The target was the hydrogenase maturation factor HypA from a Thermoplasmatota archaeon, and the binder was a nanobody. The site comprised a helix and a neighboring strand near the target's C-terminus.

Target sequence: MEAYRKETMHEYSVMRQLVSALLDELEEKGVNKAKEVRIEVGELSFLGNEQLKFAFRTLSKDTILEGAELKVINVESKVRCEECGYEGSVNYSDDPAFHYNVPVISCPECGSNPDIIKGKETKIVGVTAVEEDDET

Starting nanobody: QVQLQESGGGLVQAGGSLRLSCAGSGRTGDILEMAWFRQAPGKEREFVSSIYIKDNILVYRDSVKGRFTIARDNAANAVYLQMNSLKPEDTAVYYCAAQLEGETDYYWGQGTQVTVSS

Numbering runs sequentially along each chain, without an antibody scheme. All structures were modeled, so every binding effect is a prediction rather than a measurement. Substitutions were always in the nanobody, whose CDR2 and adjoining framework lay along target residues Val125 to Asp133.

## Step 1: positions 57 and 59

In CDR2, isoleucine 57 to phenylalanine was paired with valine 59 to phenylalanine. Ile57 had touched target Leu26, Lys29 and Val127, while Val59 met Ala129 and Glu131. The pair was predicted to weaken binding greatly, leaving no reliable pose. One or both rings may have been too bulky.

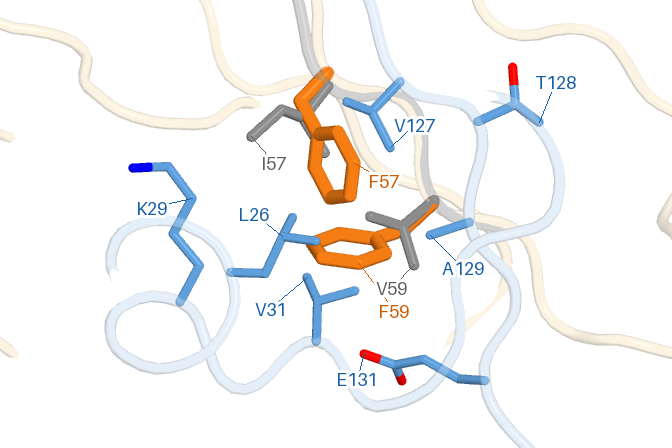
Phe57 and Phe59 overlaid on the parent pose near target Leu26, Val127 and Ala129, with old side chains gray, new ones orange and target residues blue. The close-ups each come from a single predicted structure, whose polar contacts are dashed; the text follows the consensus of the predictions, so the two can differ.

## Step 2: position 58

Leucine 58 to lysine changed a CDR2 residue whose backbone hydrogen-bonded to target Val127 and Ala129. Predicted binding was severely impaired, and no dependable complex emerged. Repulsion from nearby target Arg38 was one possible cause.

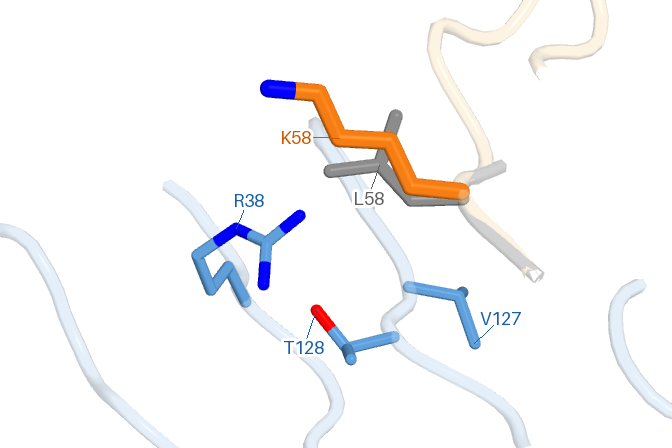
Lys58 overlaid on the parent pose near target Arg38 and Thr128.

## Step 3: positions 29, 32 and 55

Glycine 29 to phenylalanine and leucine 32 to tyrosine altered CDR1 residues without steady target contacts. Aspartate 55 to glutamate, in CDR2, replaced a residue that lay against target Glu25 and formed a salt bridge with target Lys29.

The trio was predicted to improve binding and became the parent sequence. Tyr32 hydrogen-bonded to Lys29, and both it and the longer Glu55 rested against that lysine, while Phe29 made no lasting contact. Fuller engagement of the lysine probably helped, though no substitution was isolated.

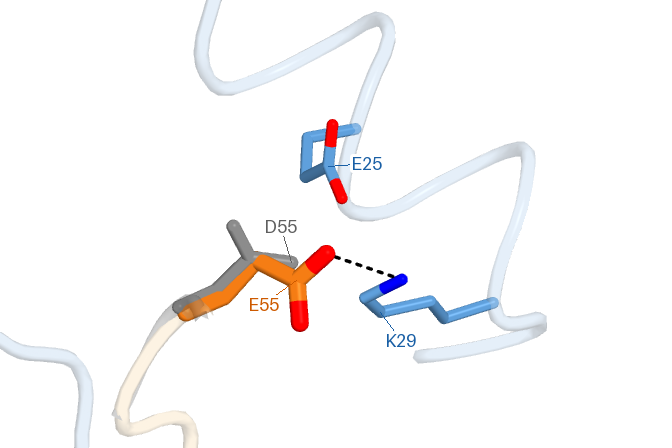
Aspartate 55 to glutamate beside target Glu25 and Lys29.

## Step 4: positions 56 to 58

Asparagine 56 to valine, isoleucine 57 to proline and leucine 58 to serine came together. Asn56 had hydrogen-bonded to the target backbone at Val125 and Val127, Ile57 contacted the helix, and Leu58 paired with the strand. This was a far poorer predicted binder, with no settled pose. Proline suits strands badly and may have contributed.

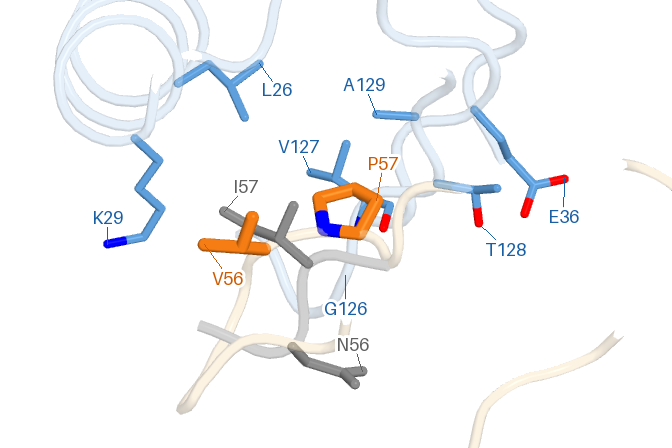
Val56 and Pro57 overlaid on the parent pose near target Leu26 and Val127.

## Step 5: position 32

Tyrosine 32 to aspartate replaced the ring that touched and hydrogen-bonded to target Lys29. The substitution was computed to be favorable and joined the parent sequence. Asp32 gave Lys29 a second salt bridge, which apparently outweighed losing the ring and Ile57's contact with that lysine.

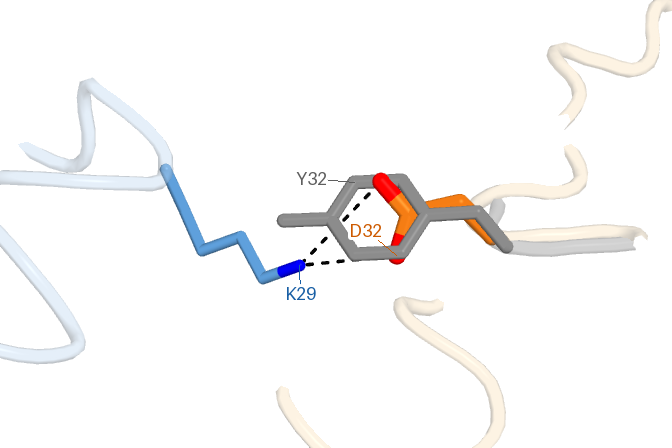
Tyrosine 32 to aspartate beside target Lys29.

## Step 6: positions 56 and 57

Asparagine 56 to leucine accompanied isoleucine 57 to leucine. Asn56 had bonded to the target strand and touched Gly126, while Ile57 met Leu26 and Val127. The variant was predicted to bind much more weakly.

Leu57 kept those contacts and reached Lys29. Leu56 retained backbone pairing but could only touch Val125, lacking an amide to hydrogen-bond with it. That loss may have mattered, although binder Tyr52 also lost its hydrogen bond.

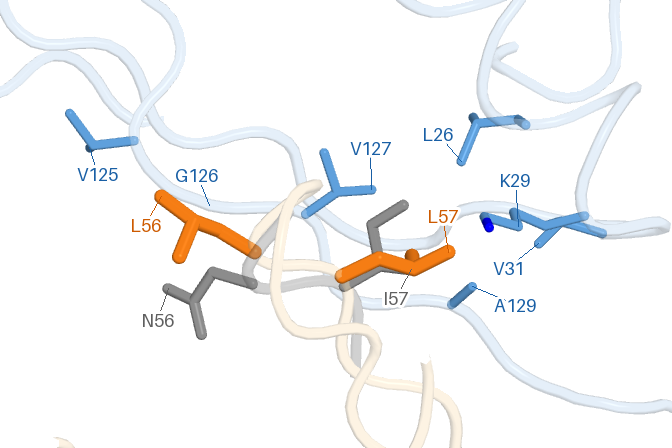
Leu56 and Leu57 near target Leu26, Val125 and Val127.

## Step 7: position 52

Tyrosine 52 to phenylalanine removed the hydroxyl from a CDR2 residue that lay against target Lys29 and hydrogen-bonded to its backbone. Predicted binding was essentially unchanged, and the parent sequence stayed. Phe52 still touched the lysine, suggesting that the hydrogen bond was dispensable.

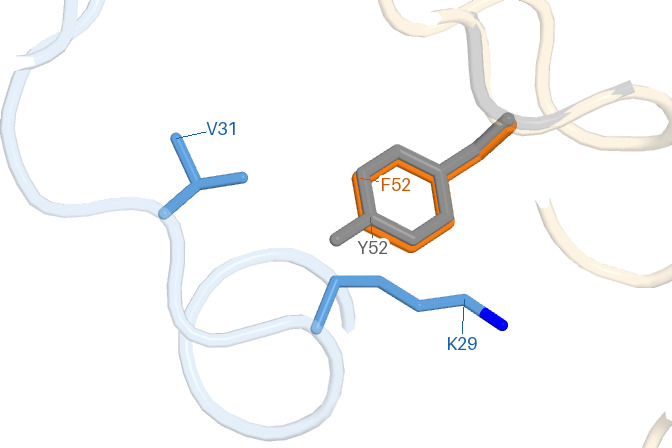
Tyrosine 52 to phenylalanine near target Lys29 and Val31.

## Step 8: positions 55 and 56

Glutamate 55 to histidine and asparagine 56 to tyrosine replaced residues that engaged target Lys29 and Val125, respectively. Together they were predicted to impair binding. His55 hydrogen-bonded to target Glu25 but gave up the salt bridge, and Tyr56 kept only backbone pairing with Val127. Relieving repulsion from Glu25 seemingly could not cover these losses.

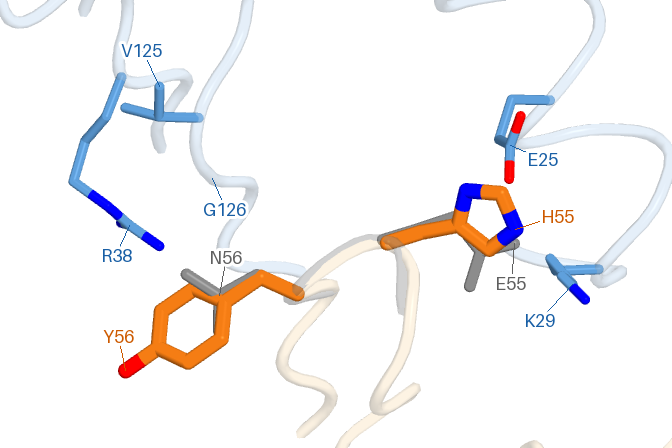
His55 and Tyr56 near target Glu25, Lys29 and Val125.

## Step 9: position 52

Tyrosine 52 to leucine exchanged the ring against target Lys29 for a branched chain. This was computed to be highly unfavorable, and the nanobody could not be placed reliably. Since phenylalanine had been tolerated, a flat aromatic face was probably what the position needed.

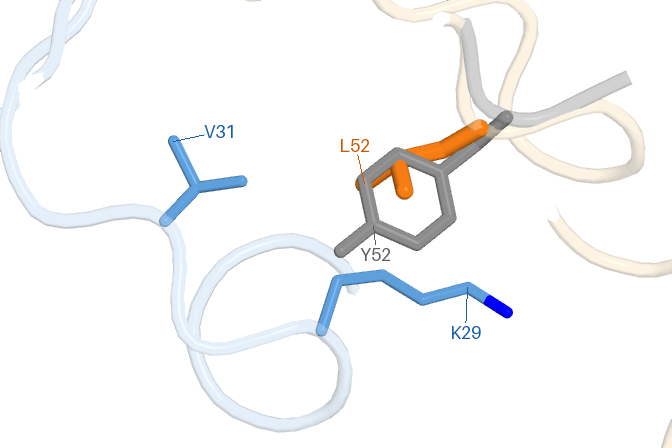
Leu52 overlaid on the parent pose near target Lys29.

## Step 10: positions 52 and 58

Tyrosine 52 to proline and leucine 58 to serine altered the ring on target Lys29 and a strand-pairing residue. Binding was predicted to weaken sharply, with no credible pose. Either losing the ring or disturbing the strand could have been responsible.

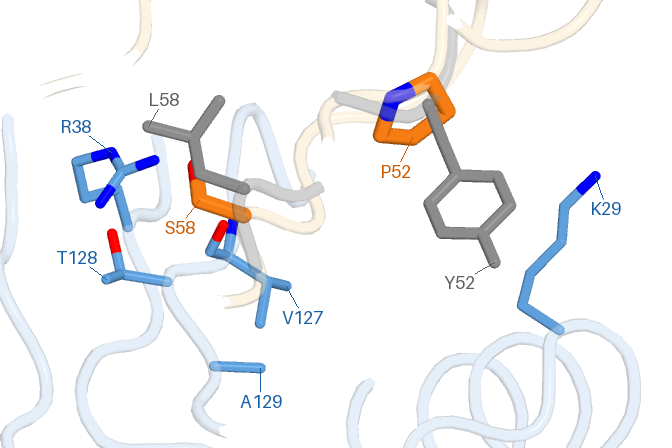
Pro52 and Ser58 overlaid on the parent pose near target Lys29 and Thr128.

## Step 11: position 32

Aspartate 32 to phenylalanine removed one acidic partner of target Lys29. The result was a much poorer predicted binder whose placement was uncertain. The missing salt bridge did not fully explain this, because earlier designs had docked with leucine or tyrosine here.

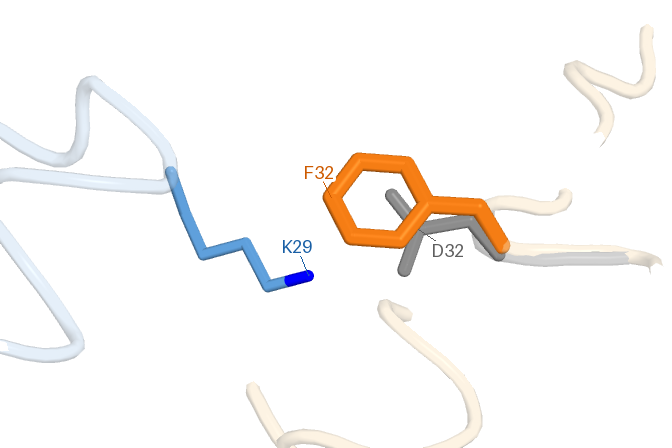
Phe32 overlaid on the parent pose near target Lys29.

## Step 12: positions 52, 58 and 59

Tyrosine 52 to isoleucine, leucine 58 to phenylalanine and valine 59 to leucine were combined. The originals had contacted target Lys29, the strand backbone, and Ala129 through Glu131, respectively. The set was predicted to impair binding heavily and gave no trustworthy pose. Losing the ring at 52 might have sufficed, as in step 9.

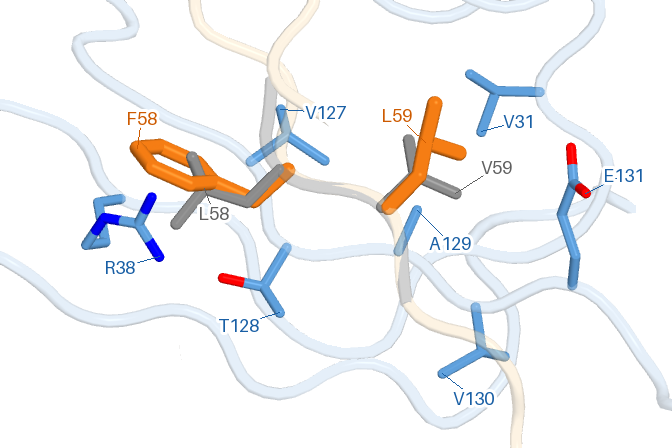
Phe58 and Leu59 overlaid on the parent pose near target Thr128 and Val130.

## Step 13: position 58

Leucine 58 to serine was tried alone, at the residue paired with target Val127 and Ala129. It was computed to be strongly unfavorable, with no convincing complex, so it could have accounted for steps 4 and 10. Although Leu58's contacts ran through its backbone, its hydrophobic side chain may have steadied or shielded that pairing.

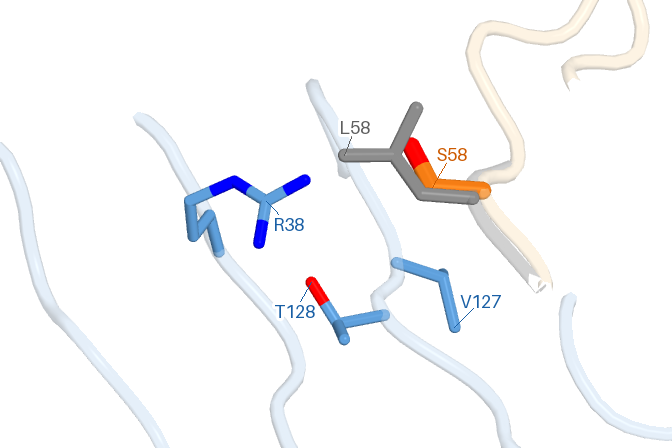
Leucine 58 to serine near target Arg38, Val127 and Thr128.

## Step 14: positions 58 and 59

Leucine 58 to valine and valine 59 to isoleucine changed two neighbors running along target Val127 to Glu131. This variant was predicted to bind more weakly. Val58 kept the backbone bonds and touched Thr128, while Ile59 gained target Val31 but lost Glu131. Tyr52's hydrogen bond also disappeared. These strand-friendly side chains apparently preserved the pairing with a less suitable fit.

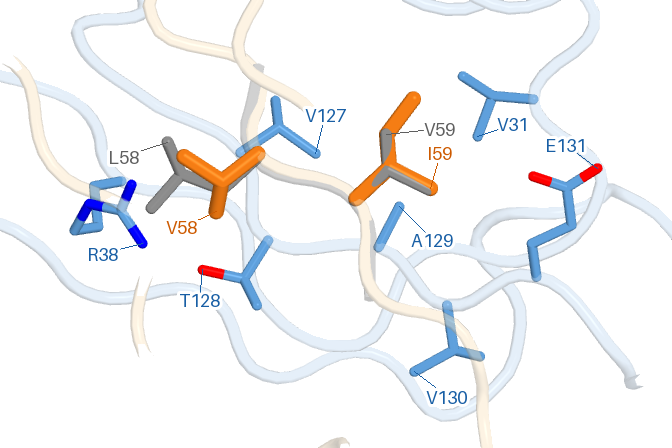
Val58 and Ile59 near target Val31, Thr128 and Glu131.

## Step 15: positions 32, 52 and 58

Aspartate 32 to tryptophan and tyrosine 52 to phenylalanine changed two partners of target Lys29, alongside leucine 58 to serine in the paired strand. Predicted binding weakened drastically, and the pose was unresolved. Ser58 had done as much alone, so tryptophan's effect remained unknown.

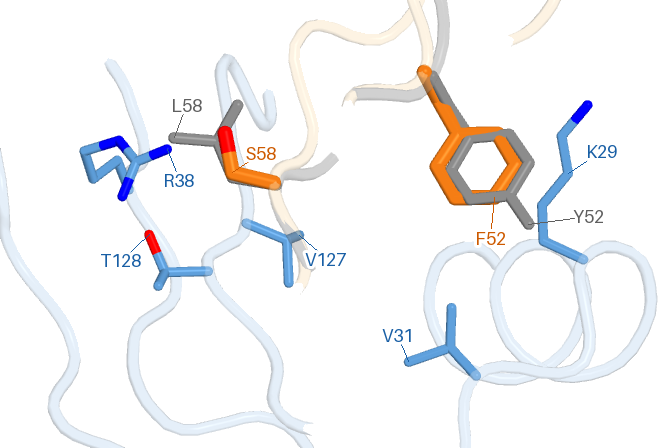
Phe52 and Ser58 overlaid on the parent pose near target Lys29 and Thr128.

## Step 16: positions 33 and 52

Glutamate 33 to lysine changed a CDR1 residue with no steady target contact, while tyrosine 52 to phenylalanine altered the ring on target Lys29. The pair was predicted to strengthen binding and entered the parent sequence.

Phe52 stayed against the lysine, and Lys33 made no lasting contact. Because Phe52 alone had been neutral, the gain probably came from Lys33 or the combination, but the contacts did not explain it.

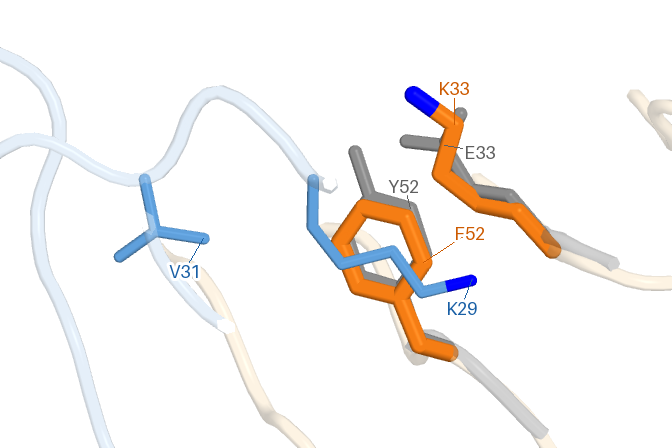
Glutamate 33 to lysine and tyrosine 52 to phenylalanine, with target Lys29 and Val31.

## Step 17: positions 55, 58 and 59

Glutamate 55 to lysine, leucine 58 to histidine and valine 59 to leucine replaced a salt bridge partner of target Lys29 and two residues along the target strand. The combination was predicted to bind far more weakly and lacked a reliable pose. Charge reversal beside Lys29 and a disturbed strand were both plausible causes.

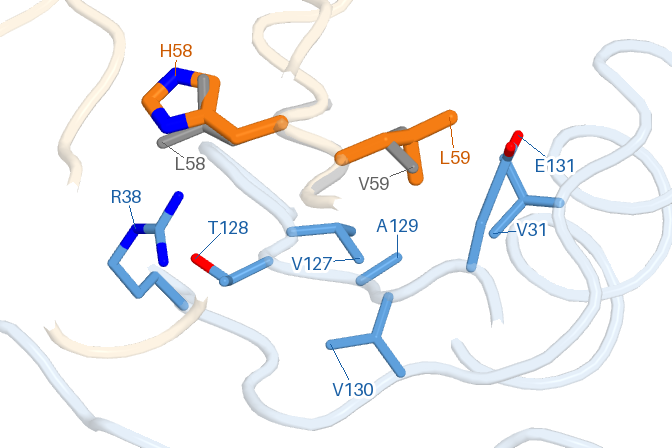
His58 and Leu59 overlaid on the parent pose near target Arg38 and Val130.

## What the predictions favored

The best design came from step 16 and carried Phe29, Asp32, Lys33, Phe52 and Glu55. It was a far better predicted binder than the start, with a confidently modeled interface.

Final nanobody: QVQLQESGGGLVQAGGSLRLSCAGSGRTFDIDKMAWFRQAPGKEREFVSSIFIKENILVYRDSVKGRFTIARDNAANAVYLQMNSLKPEDTAVYYCAAQLEGETDYYWGQGTQVTVSS

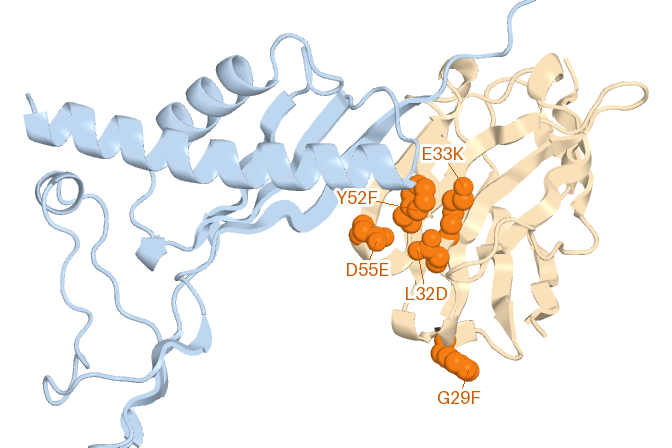
The final complex, with the target pale blue, the nanobody pale orange and side chains differing from the start as orange spheres.

The predictions favored surrounding target Lys29 with acidic side chains at binder positions 32 and 55 and an aromatic ring at 52. Along the target strand, they favored keeping Asn56 for its hydrogen bonds, Leu58 for strand pairing, and the compact hydrophobic Ile57 and Val59, although 56, 57 and 59 were never changed alone. Framework residues, left unvaried, completed the interface: Tyr60 and Asp62 extended the backbone pairing, Phe47 met target Glu131, and Arg61 formed a salt bridge with target Asp133.

The clearest things to avoid, by these predictions, were phenylalanine at 32, leucine in place of the ring at 52, and lysine or serine at 58.